# Editing a minibinder against Mini-ribonuclease 3

The starting design was a 66-residue minibinder of three helices, set against a mostly helical face of Mini-ribonuclease 3 from Eubacteriales Family XIII. Incertae Sedis. Every structure and binding effect described here was computed, not measured.

Target sequence: MEVNAKTANTTALAYIGDAVYEVYIRKYVLGDAPAGVNRMNRRVIRYVCADGQAKIAKELVKGFLSEDEIKLLKRGRNNTKTPKPRGSSPVDYKMATGFEALIGYLHLNGNVKRLEEIIRESIEIIEREGNL

Starting design: YSFFDALRDDDGLYAFLKAFNDAFLDEIDRILLNNDDDDDTTITTVTRMFDSYLDFLTEFFRIILG

Modelled complex:
């Protein structure tokens, strides 16, 4: 059964999306330059933190995402489940939730090719902005 | 990350998923601390663990969302 983008619980989509995205990022960091556990964990944070995911989402909506993908991202962002974040802005938390909901949706529907395209672009977005 | 706080209304599910995630990441960290992180066997083992973790979560959420 396919997950319905218009009706599926976006909190549940964001939960599985958070796990999926973190796994992809950890595999990327492990393969790129293995260098002790603490240094790897620091590298992972810049991609998976709410601020990083919000930056990614803001760039992706500028032309990389389809209209349907943007609608789902916005539904996850606009979901009024009562978040009580510490350490991140409410705006960034909501954007990150929308990004994770999109990731979870693509994963559960088995759209692996599109999922990997989005994750690869997400990594490039972070690395371009952090390149000094 | 405060995502788990947003799921608080289902305390049993939240507690299970948080404990499972914490235990999984702790085991990954333990393996990487005790082995060369560029060792092919270690990388293969950790990669298989990530894949198995996602397979489990995928089936779990398909049931919940189906």
């Amino acid at each position: 059964m396919e997950v319905n983008a218009k009706t599926a619980n976006t909190t549940a989509l964001a939960y599985i999306g958070d796990a999926v995205y973190e796994v992809y990022i950890r595999k990327y960091v492990l393969g790129d330059a293995p260098a002790g556990v603490n240094r790897m964990n620091r590298r992972v944070i810049r991609y998976v933190c709410a601020d990083g995911q919000a930056k990614i989402a803001k760039e992706l909506v500028k032309g990389f995402l389809s209209e349907d993908e943007i609608k789902l991202l916005k539904r996850g962002r606009n979901n009024t489940k009562t978040p009580k974040p510490r350490g991140s802005s409410p705006v960034d938390y909501k954007m990150a939730t929308g990004f994770e909901a999109l990731i979870g949706y693509l994963h559960l529907n088995g759209n692996v090719k599109r999922l990997e395209e989005i994750i690869r672009e997400s990594i490039e977005i972070i690395e371009r902005e952090g390149n000094l | 990350y405060s995502f788990f706080d947003a799921l608080r209304d289902d305390d049993g599910l939240y507690a299970f998923l948080k404990a499972f995630n914490d235990a999984f990441l702790d085991e990954i960290d333990r393996i990487l601390l005790n082995n060369d992180d560029d060792d092919d066997t270690t990388i293969t083992t950790v990669t298989r663990m990530f894949d198995s973790y996602l397979d489990f979560l995928t089936e779990f959420f398909r049931i919940i969302l189906g």

The binder's third helix supplied most of the interface. Its Phe50, Tyr53, Leu54, Leu57, Phe61 and Leu65 lay along a largely nonpolar strip that included target Ala12, Ile16, Val20 and Val23, while its Ile43 and Val46 covered target Leu30. Binder Asp51 formed a salt bridge with target Lys27, and binder Thr58 a hydrogen bond with target His107.

The first helix touched target Thr11 and Tyr15, and the second ran past target Tyr15, Arg26 and Val37. In the loop that followed, binder Asp37 met target Pro34 and Ala35.

## Step 1: L25F and T41E

With L25F and T41E, the design outperformed the start in silico by a wide margin. In the binder's second helix, Leu25 had rested on target Arg26, whereas Phe25 also reached Glu22 and Val23. An aromatic ring offers a broad surface to valine and to the carbon stems of charged side chains. Binder position 41 made no steady contact before or after, so the ring was the likelier cause. Both edits were carried forward in the running best.

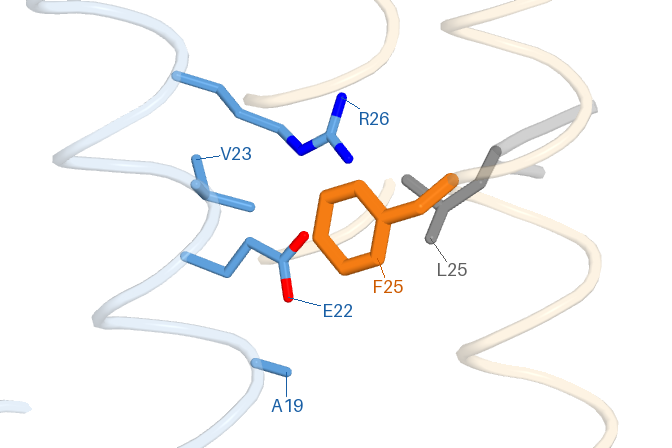
L25F beside target Ala19, Glu22, Val23 and Arg26, with the old side chain gray, the new one orange and target residues blue. Here and below, any dashes link polar atoms that lie close in one sampled model; the text follows the consensus of the predictions, so the two can differ.

## Step 2: E27R, D36G and D37V

E27R, D36G and D37V together greatly underperformed the running best in silico. The variant could not be placed reliably, so only its old contacts offered clues. Binder positions 27 and 36 had made no steady contact, but Asp37 had hydrogen-bonded to target Gly36 and Asn38. A branched valine beside a flexible glycine may have altered the loop's shape.

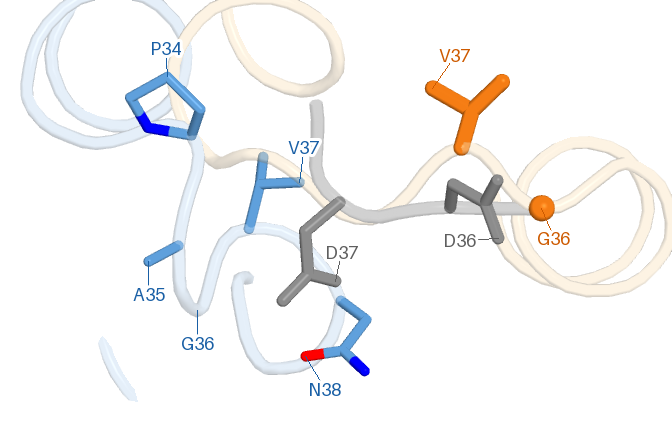
D37V and D36G, laid onto the earlier design's pose, near target Pro34 through Asn38.

## Step 3: L17A, D37L and F50N

The variant carrying L17A, D37L and F50N underperformed heavily in silico. Binder Phe50 had spanned target Val23, Arg26 and Lys27, but the small, polar Asn50 reached only Val23. Binder Leu37 lost hold of the target, while Ala17 stayed against target Tyr15. New salt bridges from binder Lys18 to target Asp18 and Glu100 apparently could not offset the losses.

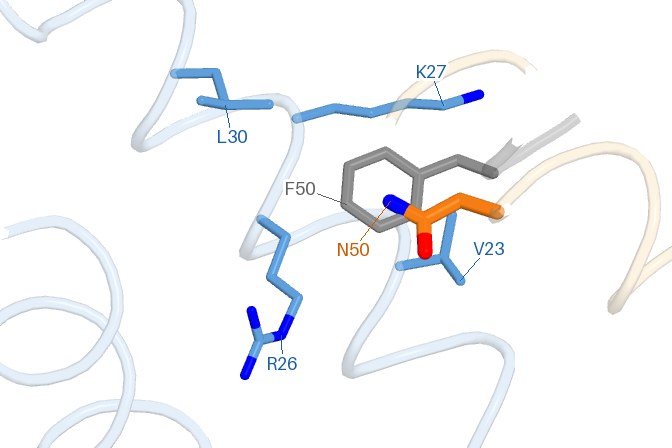
F50N with target Val23, Arg26, Lys27 and Leu30.

## Step 4: F25L and L33M

Pairing F25L with L33M gave a design that underperformed by a large margin in silico. The binder's restored Leu25 only grazed target Glu22 and Arg26 and left Val23. Binder position 33 traded a faint contact with target Asn38 for one with Val37. This again suggested that the ring at position 25 mattered, though it was never tested alone.

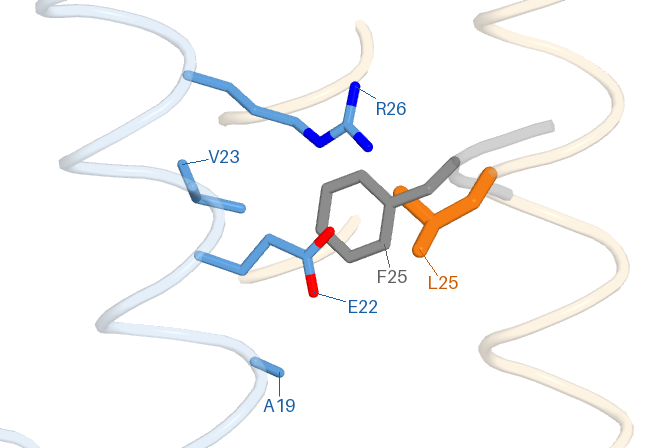
F25L with target Ala19, Glu22, Val23 and Arg26.

## Step 5: D38E, F61L and L65M

D38E, F61L and L65M underperformed the running best in silico. Binder Leu61 kept target Ala12, Ile16 and Leu108 but lost Tyr15, and binder Met65 shifted from target Ala12 to Ala8 and Leu13. The binder's loop position 38 still only brushed target Pro34. The end of the third helix may have fitted less well, even though it stayed hydrophobic.

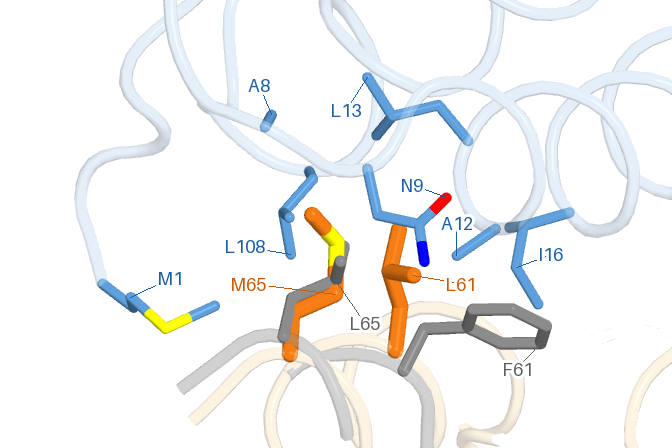
F61L and L65M among target residues including Ala8, Ala12, Leu13, Ile16 and Leu108.

## Step 6: Y53I and L65W

After Y53I and L65W, the design underperformed severely in silico. No dependable arrangement of the complex emerged. Binder Tyr53 had skimmed target Ala19 and Val23, and binder Leu65 had sat against target Ala12. Tryptophan might have been too bulky there, but its effect could not be separated from the loss of tyrosine.

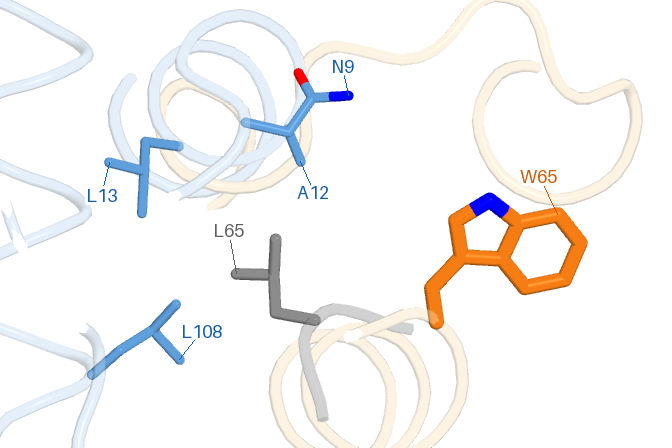
L65W, laid onto the earlier design's pose, near target Asn9, Ala12, Leu13 and Leu108.

## Step 7: F25Y, F50V and F61W

The combination of F25Y, F50V and F61W greatly underperformed in silico, and its placement was uncertain. Binder Phe25 and Phe50 had shared target Val23 and Arg26, while Phe61 had covered the patch around target Ile16. Adding a hydroxyl, removing a ring or enlarging one could each have disturbed these nonpolar contacts.

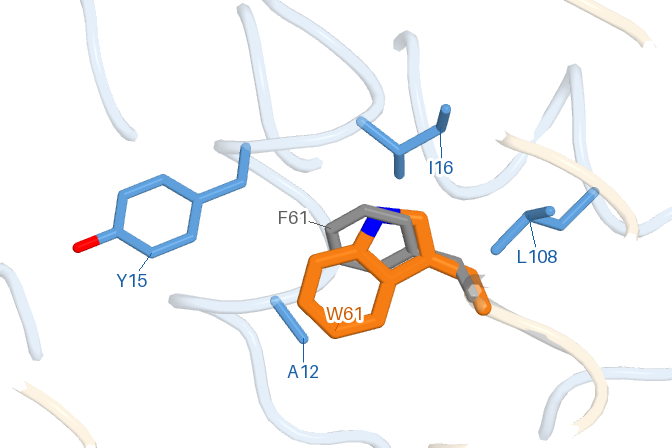
F61W with target Ala12, Tyr15, Ile16 and Leu108.

## Step 8: Y14I, I43R and L54E

With Y14I, I43R and L54E, the binder underperformed by a wide margin in silico. Its Leu54 had nestled against target Val20 and Val23. Glu54 gave up Val20 and formed a salt bridge with target Lys27, which perhaps did not repay the cost of putting a charge on a nonpolar surface. Binder Ile14 also lost target Ala12, although binder Arg43 gained a hydrogen bond to the backbone of target Leu30.

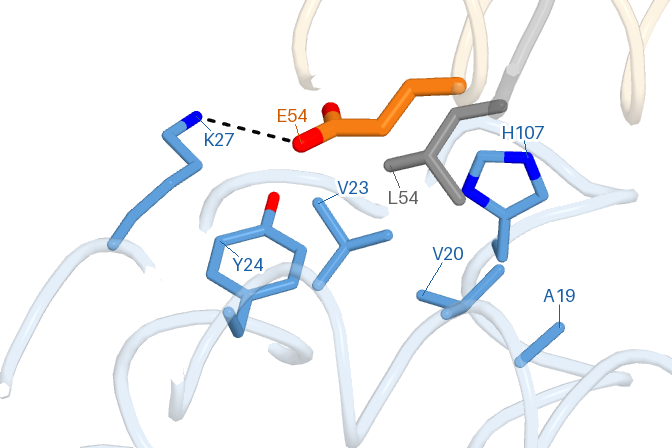
L54E among target residues including Val20, Val23 and Lys27.

## Step 9: I43A, L54A and L65F

I43A, L54A and L65F underperformed heavily in silico. Binder Ala43 scarcely reached target Leu30, and binder Ala54 left target Val20 and Val23, making only a backbone hydrogen bond to His107. Binder Phe65 stayed on target Ala12, but Phe61 lost target Ile16. The short alanines probably left hydrophobic surface poorly covered.

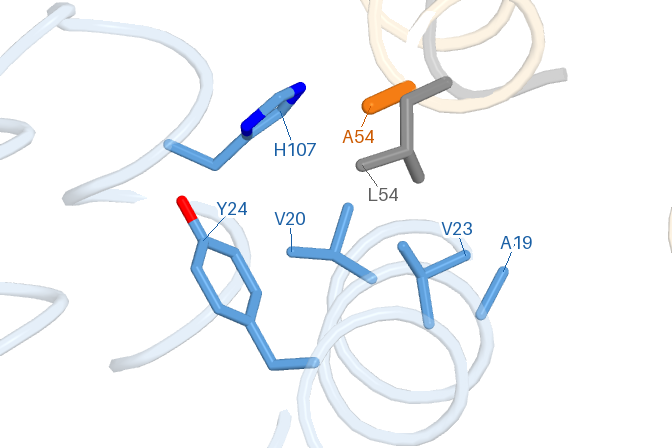
L54A with target Ala19, Val20, Val23, Tyr24 and His107.

## Step 10: D29Q, I43Y and L54F

Introducing D29Q, I43Y and L54F made the design underperform severely in silico. The prediction did not settle on a position for the binder. Its Asp29 had formed a salt bridge with target Arg26, which neutral glutamine cannot do. The new rings may also have crowded target Leu30, Val20 and Val23.

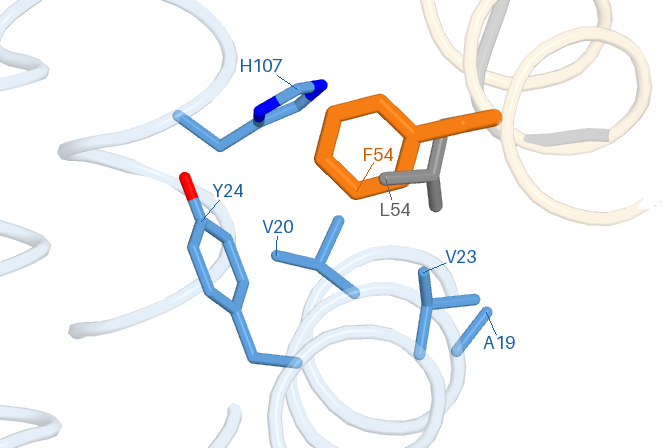
L54F with target Ala19, Val20, Val23, Tyr24 and His107.

## Step 11: Y14F, L32D and L54F

Y14F, L32D and L54F likewise underperformed greatly in silico, leaving no trustworthy model of the contacts. Binder Tyr14, beside target Thr11, Ala12 and Tyr15, lost its hydroxyl. Binder Leu32, which had lain against the hydrophobic target residues Val37 and Met40, became charged. The recurrence of L54F suggested that a ring fitted poorly there, but other edits accompanied it both times.

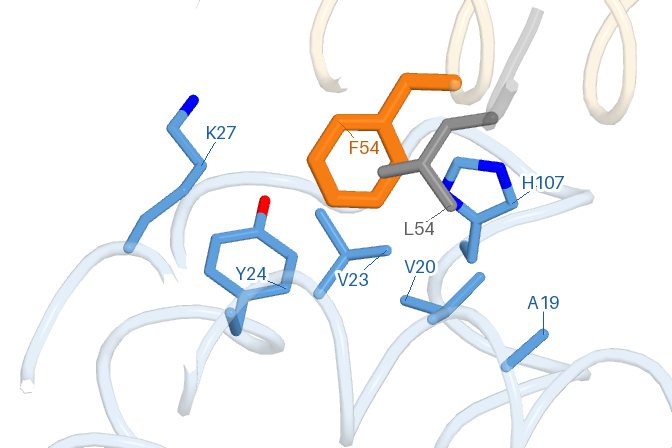
L54F among target residues including Val20, Val23, Tyr24 and Lys27.

## Step 12: F50H and R62K

The design with F50H and R62K roughly matched the running best in silico. Binder His50 preserved the contacts with target Val23, Arg26 and Lys27, and binder Lys62 met target Met1 as arginine had. A flat ring, even a more polar one, seemed able to serve at position 50 in this setting. Neither edit was kept.

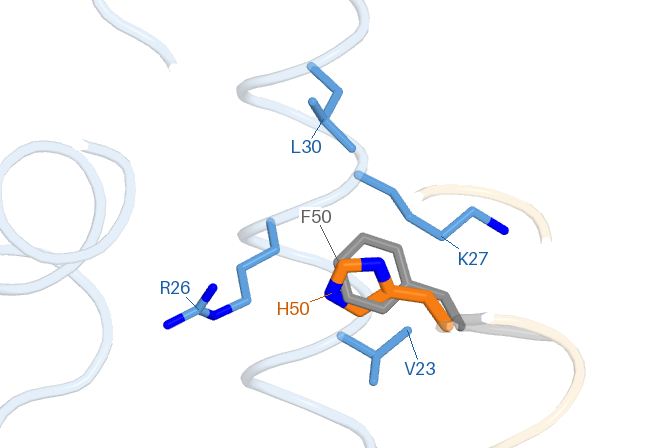
F50H with target Val23, Arg26, Lys27 and Leu30.

## Step 13: D10E, L33E and T47N

Together, D10E, L33E and T47N outperformed the running best in silico. Binder Leu33 had only brushed target Asn38, whereas Glu33 settled against target Val37. Glutamate can offer its carbon stem to a neighbor while keeping its charge in water, which may have suited this spot.

Binder Glu10 gained faint contacts with target Asn9 and Lys81, and Asn47 remained at the fringe of target Lys27 and Leu30. Binder Leu54 added a backbone hydrogen bond to target His107. No single edit could be credited, and all three joined the running best.

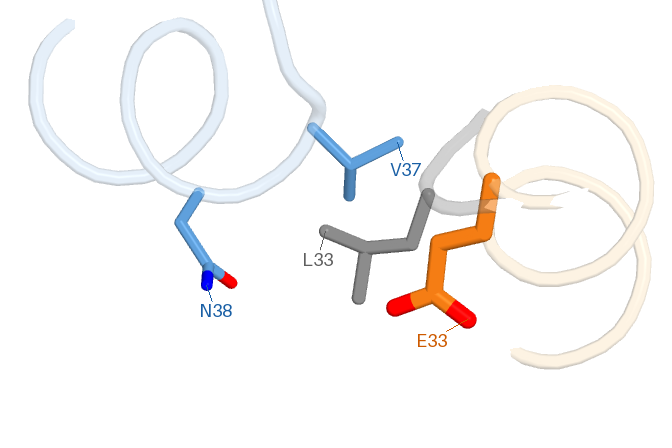
L33E with target Val37 and Asn38.

## Step 14: D5E, D37A and I43V

Adding D5E, D37A and I43V produced a design that outperformed the running best in silico. Binder Asp37 had touched target Ala35 and hydrogen-bonded to the backbone of Gly36. Ala37 instead tucked against target Pro34 and Met40, and binder Asp38 also came to rest on Pro34. A small methyl group may have let the loop sit more comfortably on these nonpolar residues.

Binder Val43 kept target Leu30 but released Pro34, and binder position 5 still made no steady contact. All three edits were carried forward.

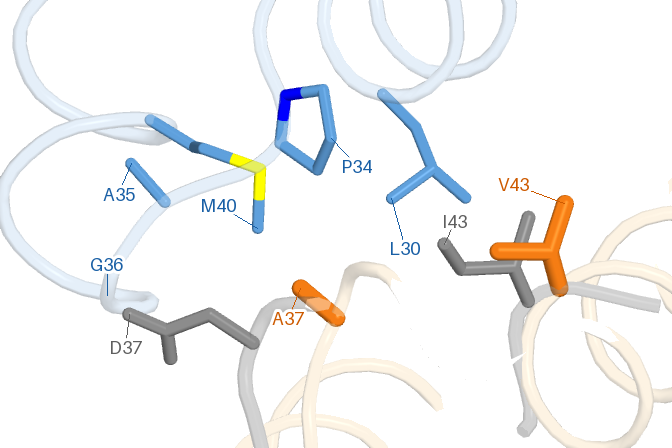
D37A and I43V with target Leu30, Pro34, Ala35, Gly36 and Met40.

## Step 15: L32R, A37I and F50H

L32R, A37I and F50H underperformed the running best by a large margin in silico. Binder Arg32 hydrogen-bonded to the backbone of target Ala35, and Ile37 lay along target Pro34 to Gly36 but lost Met40. This time binder His50 reached only target Val23, while binder Asp38, Val46 and Tyr53 lost contacts. Since histidine had been tolerated earlier, the bulkier residues in and near the loop may have displaced the third helix.

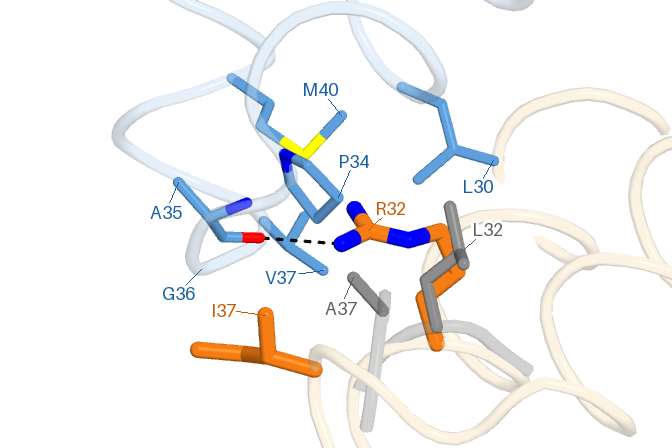
A37I and L32R among target residues including Pro34, Ala35, Val37 and Met40.

## Step 16: Y14Q, F61I and R62H

With Y14Q, F61I and R62H, the design underperformed in silico. Binder Gln14 hydrogen-bonded to target Tyr15 but lacked tyrosine's contacts with Thr11 and Ala12. Binder Ile61 held target Ile16 and Leu108 while losing Met1, Ala12 and Leu13. Binder His62 stayed on target Met1, so thinner coverage around target Ala12 was the likelier explanation.

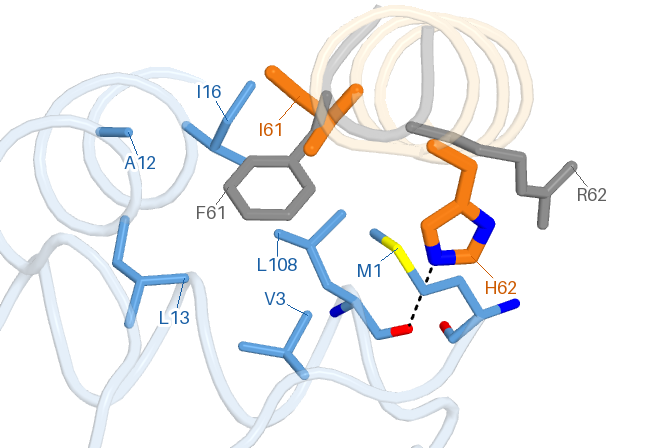
F61I and R62H among target residues including Met1, Ala12, Ile16 and Leu108.

## Step 17: D55R and T58A

The pair D55R and T58A underperformed in silico. Binder Thr58 had hydrogen-bonded to target His107 and leaned on Leu108, a double role that suits its hydroxyl and methyl groups. Ala58 hardly reached either. That loss plausibly mattered, although the charge reversal at binder position 55, which made no steady contact, could have acted indirectly.

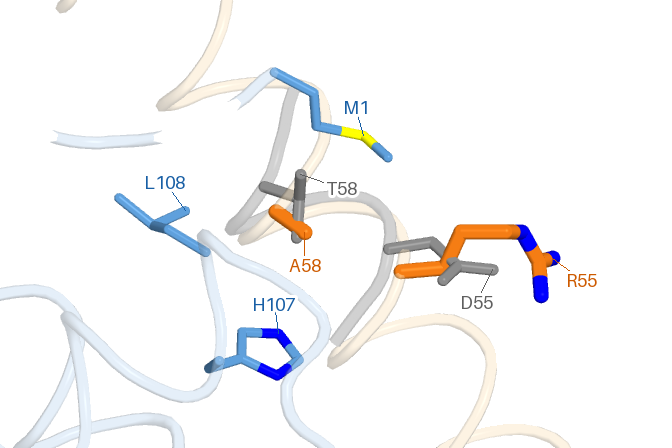
T58A and D55R with target Met1, His107 and Leu108.

## Step 18: E33L, L54S and L57A

E33L, L54S and L57A underperformed heavily in silico. Binder Ser54 kept the backbone hydrogen bond to target His107 but lost leucine's contacts with Val20, Val23 and Tyr24. Binder Ala57 retained target Ile16 but not Ala19, while Leu33 still met target Val37. Shrinking the third helix's hydrophobic face probably did most of the damage.

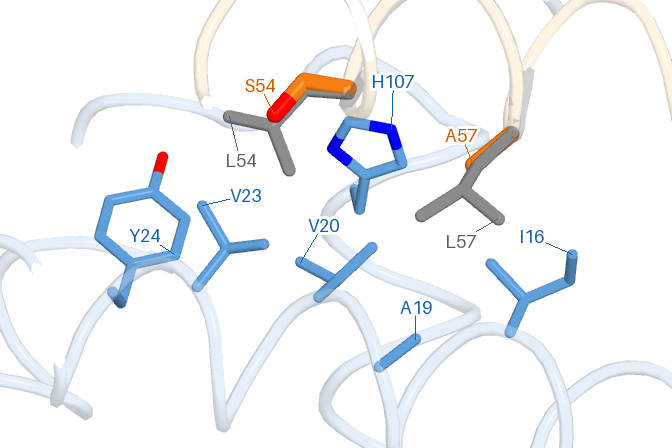
L54S and L57A with target Ile16, Ala19, Val20, Val23, Tyr24 and His107.

## Step 19: E10P, E33D and R62E

The variant with E10P, E33D and R62E underperformed in silico. Binder Asp33 and Glu62 kept their respective target partners, Val37 and Met1, so those contacts explained little. Binder position 10 moved its light touch from target Asn9 to Tyr15, and binder Tyr14 and Phe61 both lost target Ala12. Proline's rigid backbone may have shifted the second helix.

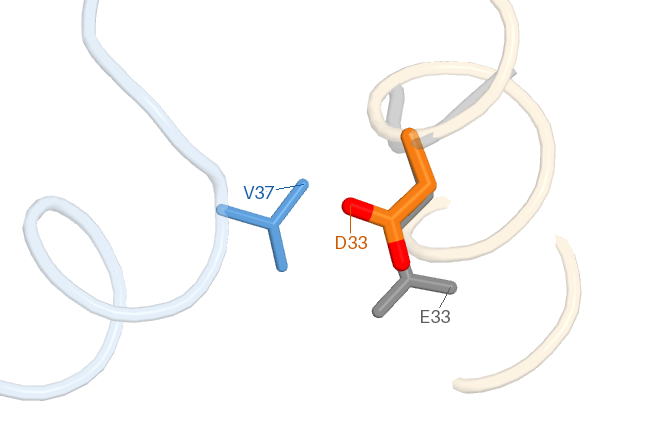
E33D with target Val37.

## The final design

The best design overall came from step 14 and carried D5E, D10E, L25F, L33E, D37A, T41E, I43V and T47N. It far outperformed the start in silico, and its interface was predicted with confidence.

Final sequence: YSFFEALRDEDGLYAFLKAFNDAFFDEIDRILENNDADDDETVTTVNRMFDSYLDFLTEFFRIILG

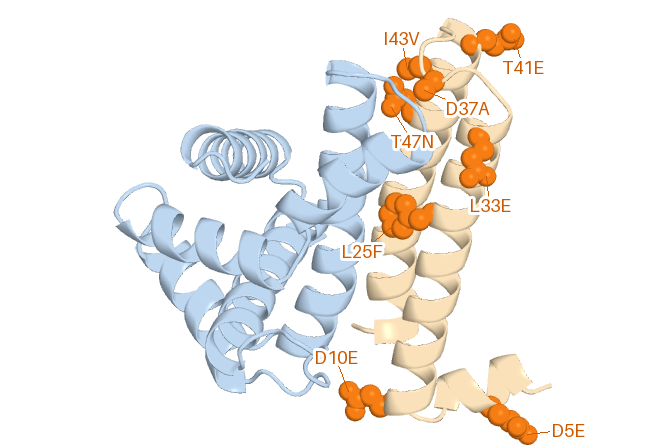
The final complex, with the target pale blue, the binder pale orange and side chains that differ from the start as orange spheres.

## What this target wants from a binder

The predictions favored well-fitted hydrophobic coverage from target Ala12 to Leu30, although grouped edits left each positional preference an inference. Around target Val23 and Arg26, they favored phenylalanine at binder position 25 and a flat ring at 50. Binder leucines at 54 and 57 suited target Ile16, Ala19 and Val20, while binder Tyr14 and Phe61 covered the region around target Ala12.

The favored design also kept polar links from binder Asp29, Asp51 and Thr58 to target Arg26, Lys27 and His107, respectively. Near target Pro34, Val37 and Met40, the predictions preferred glutamate at binder position 33 and a small alanine at 37.

They disfavored designs with smaller, polar or aromatic replacements for binder Leu54, larger aliphatic residues at 37, or no ring at 14, 25, 50 or 61. New salt bridges and hydrogen bonds did not rescue predicted binding when the central hydrophobic contacts were lost.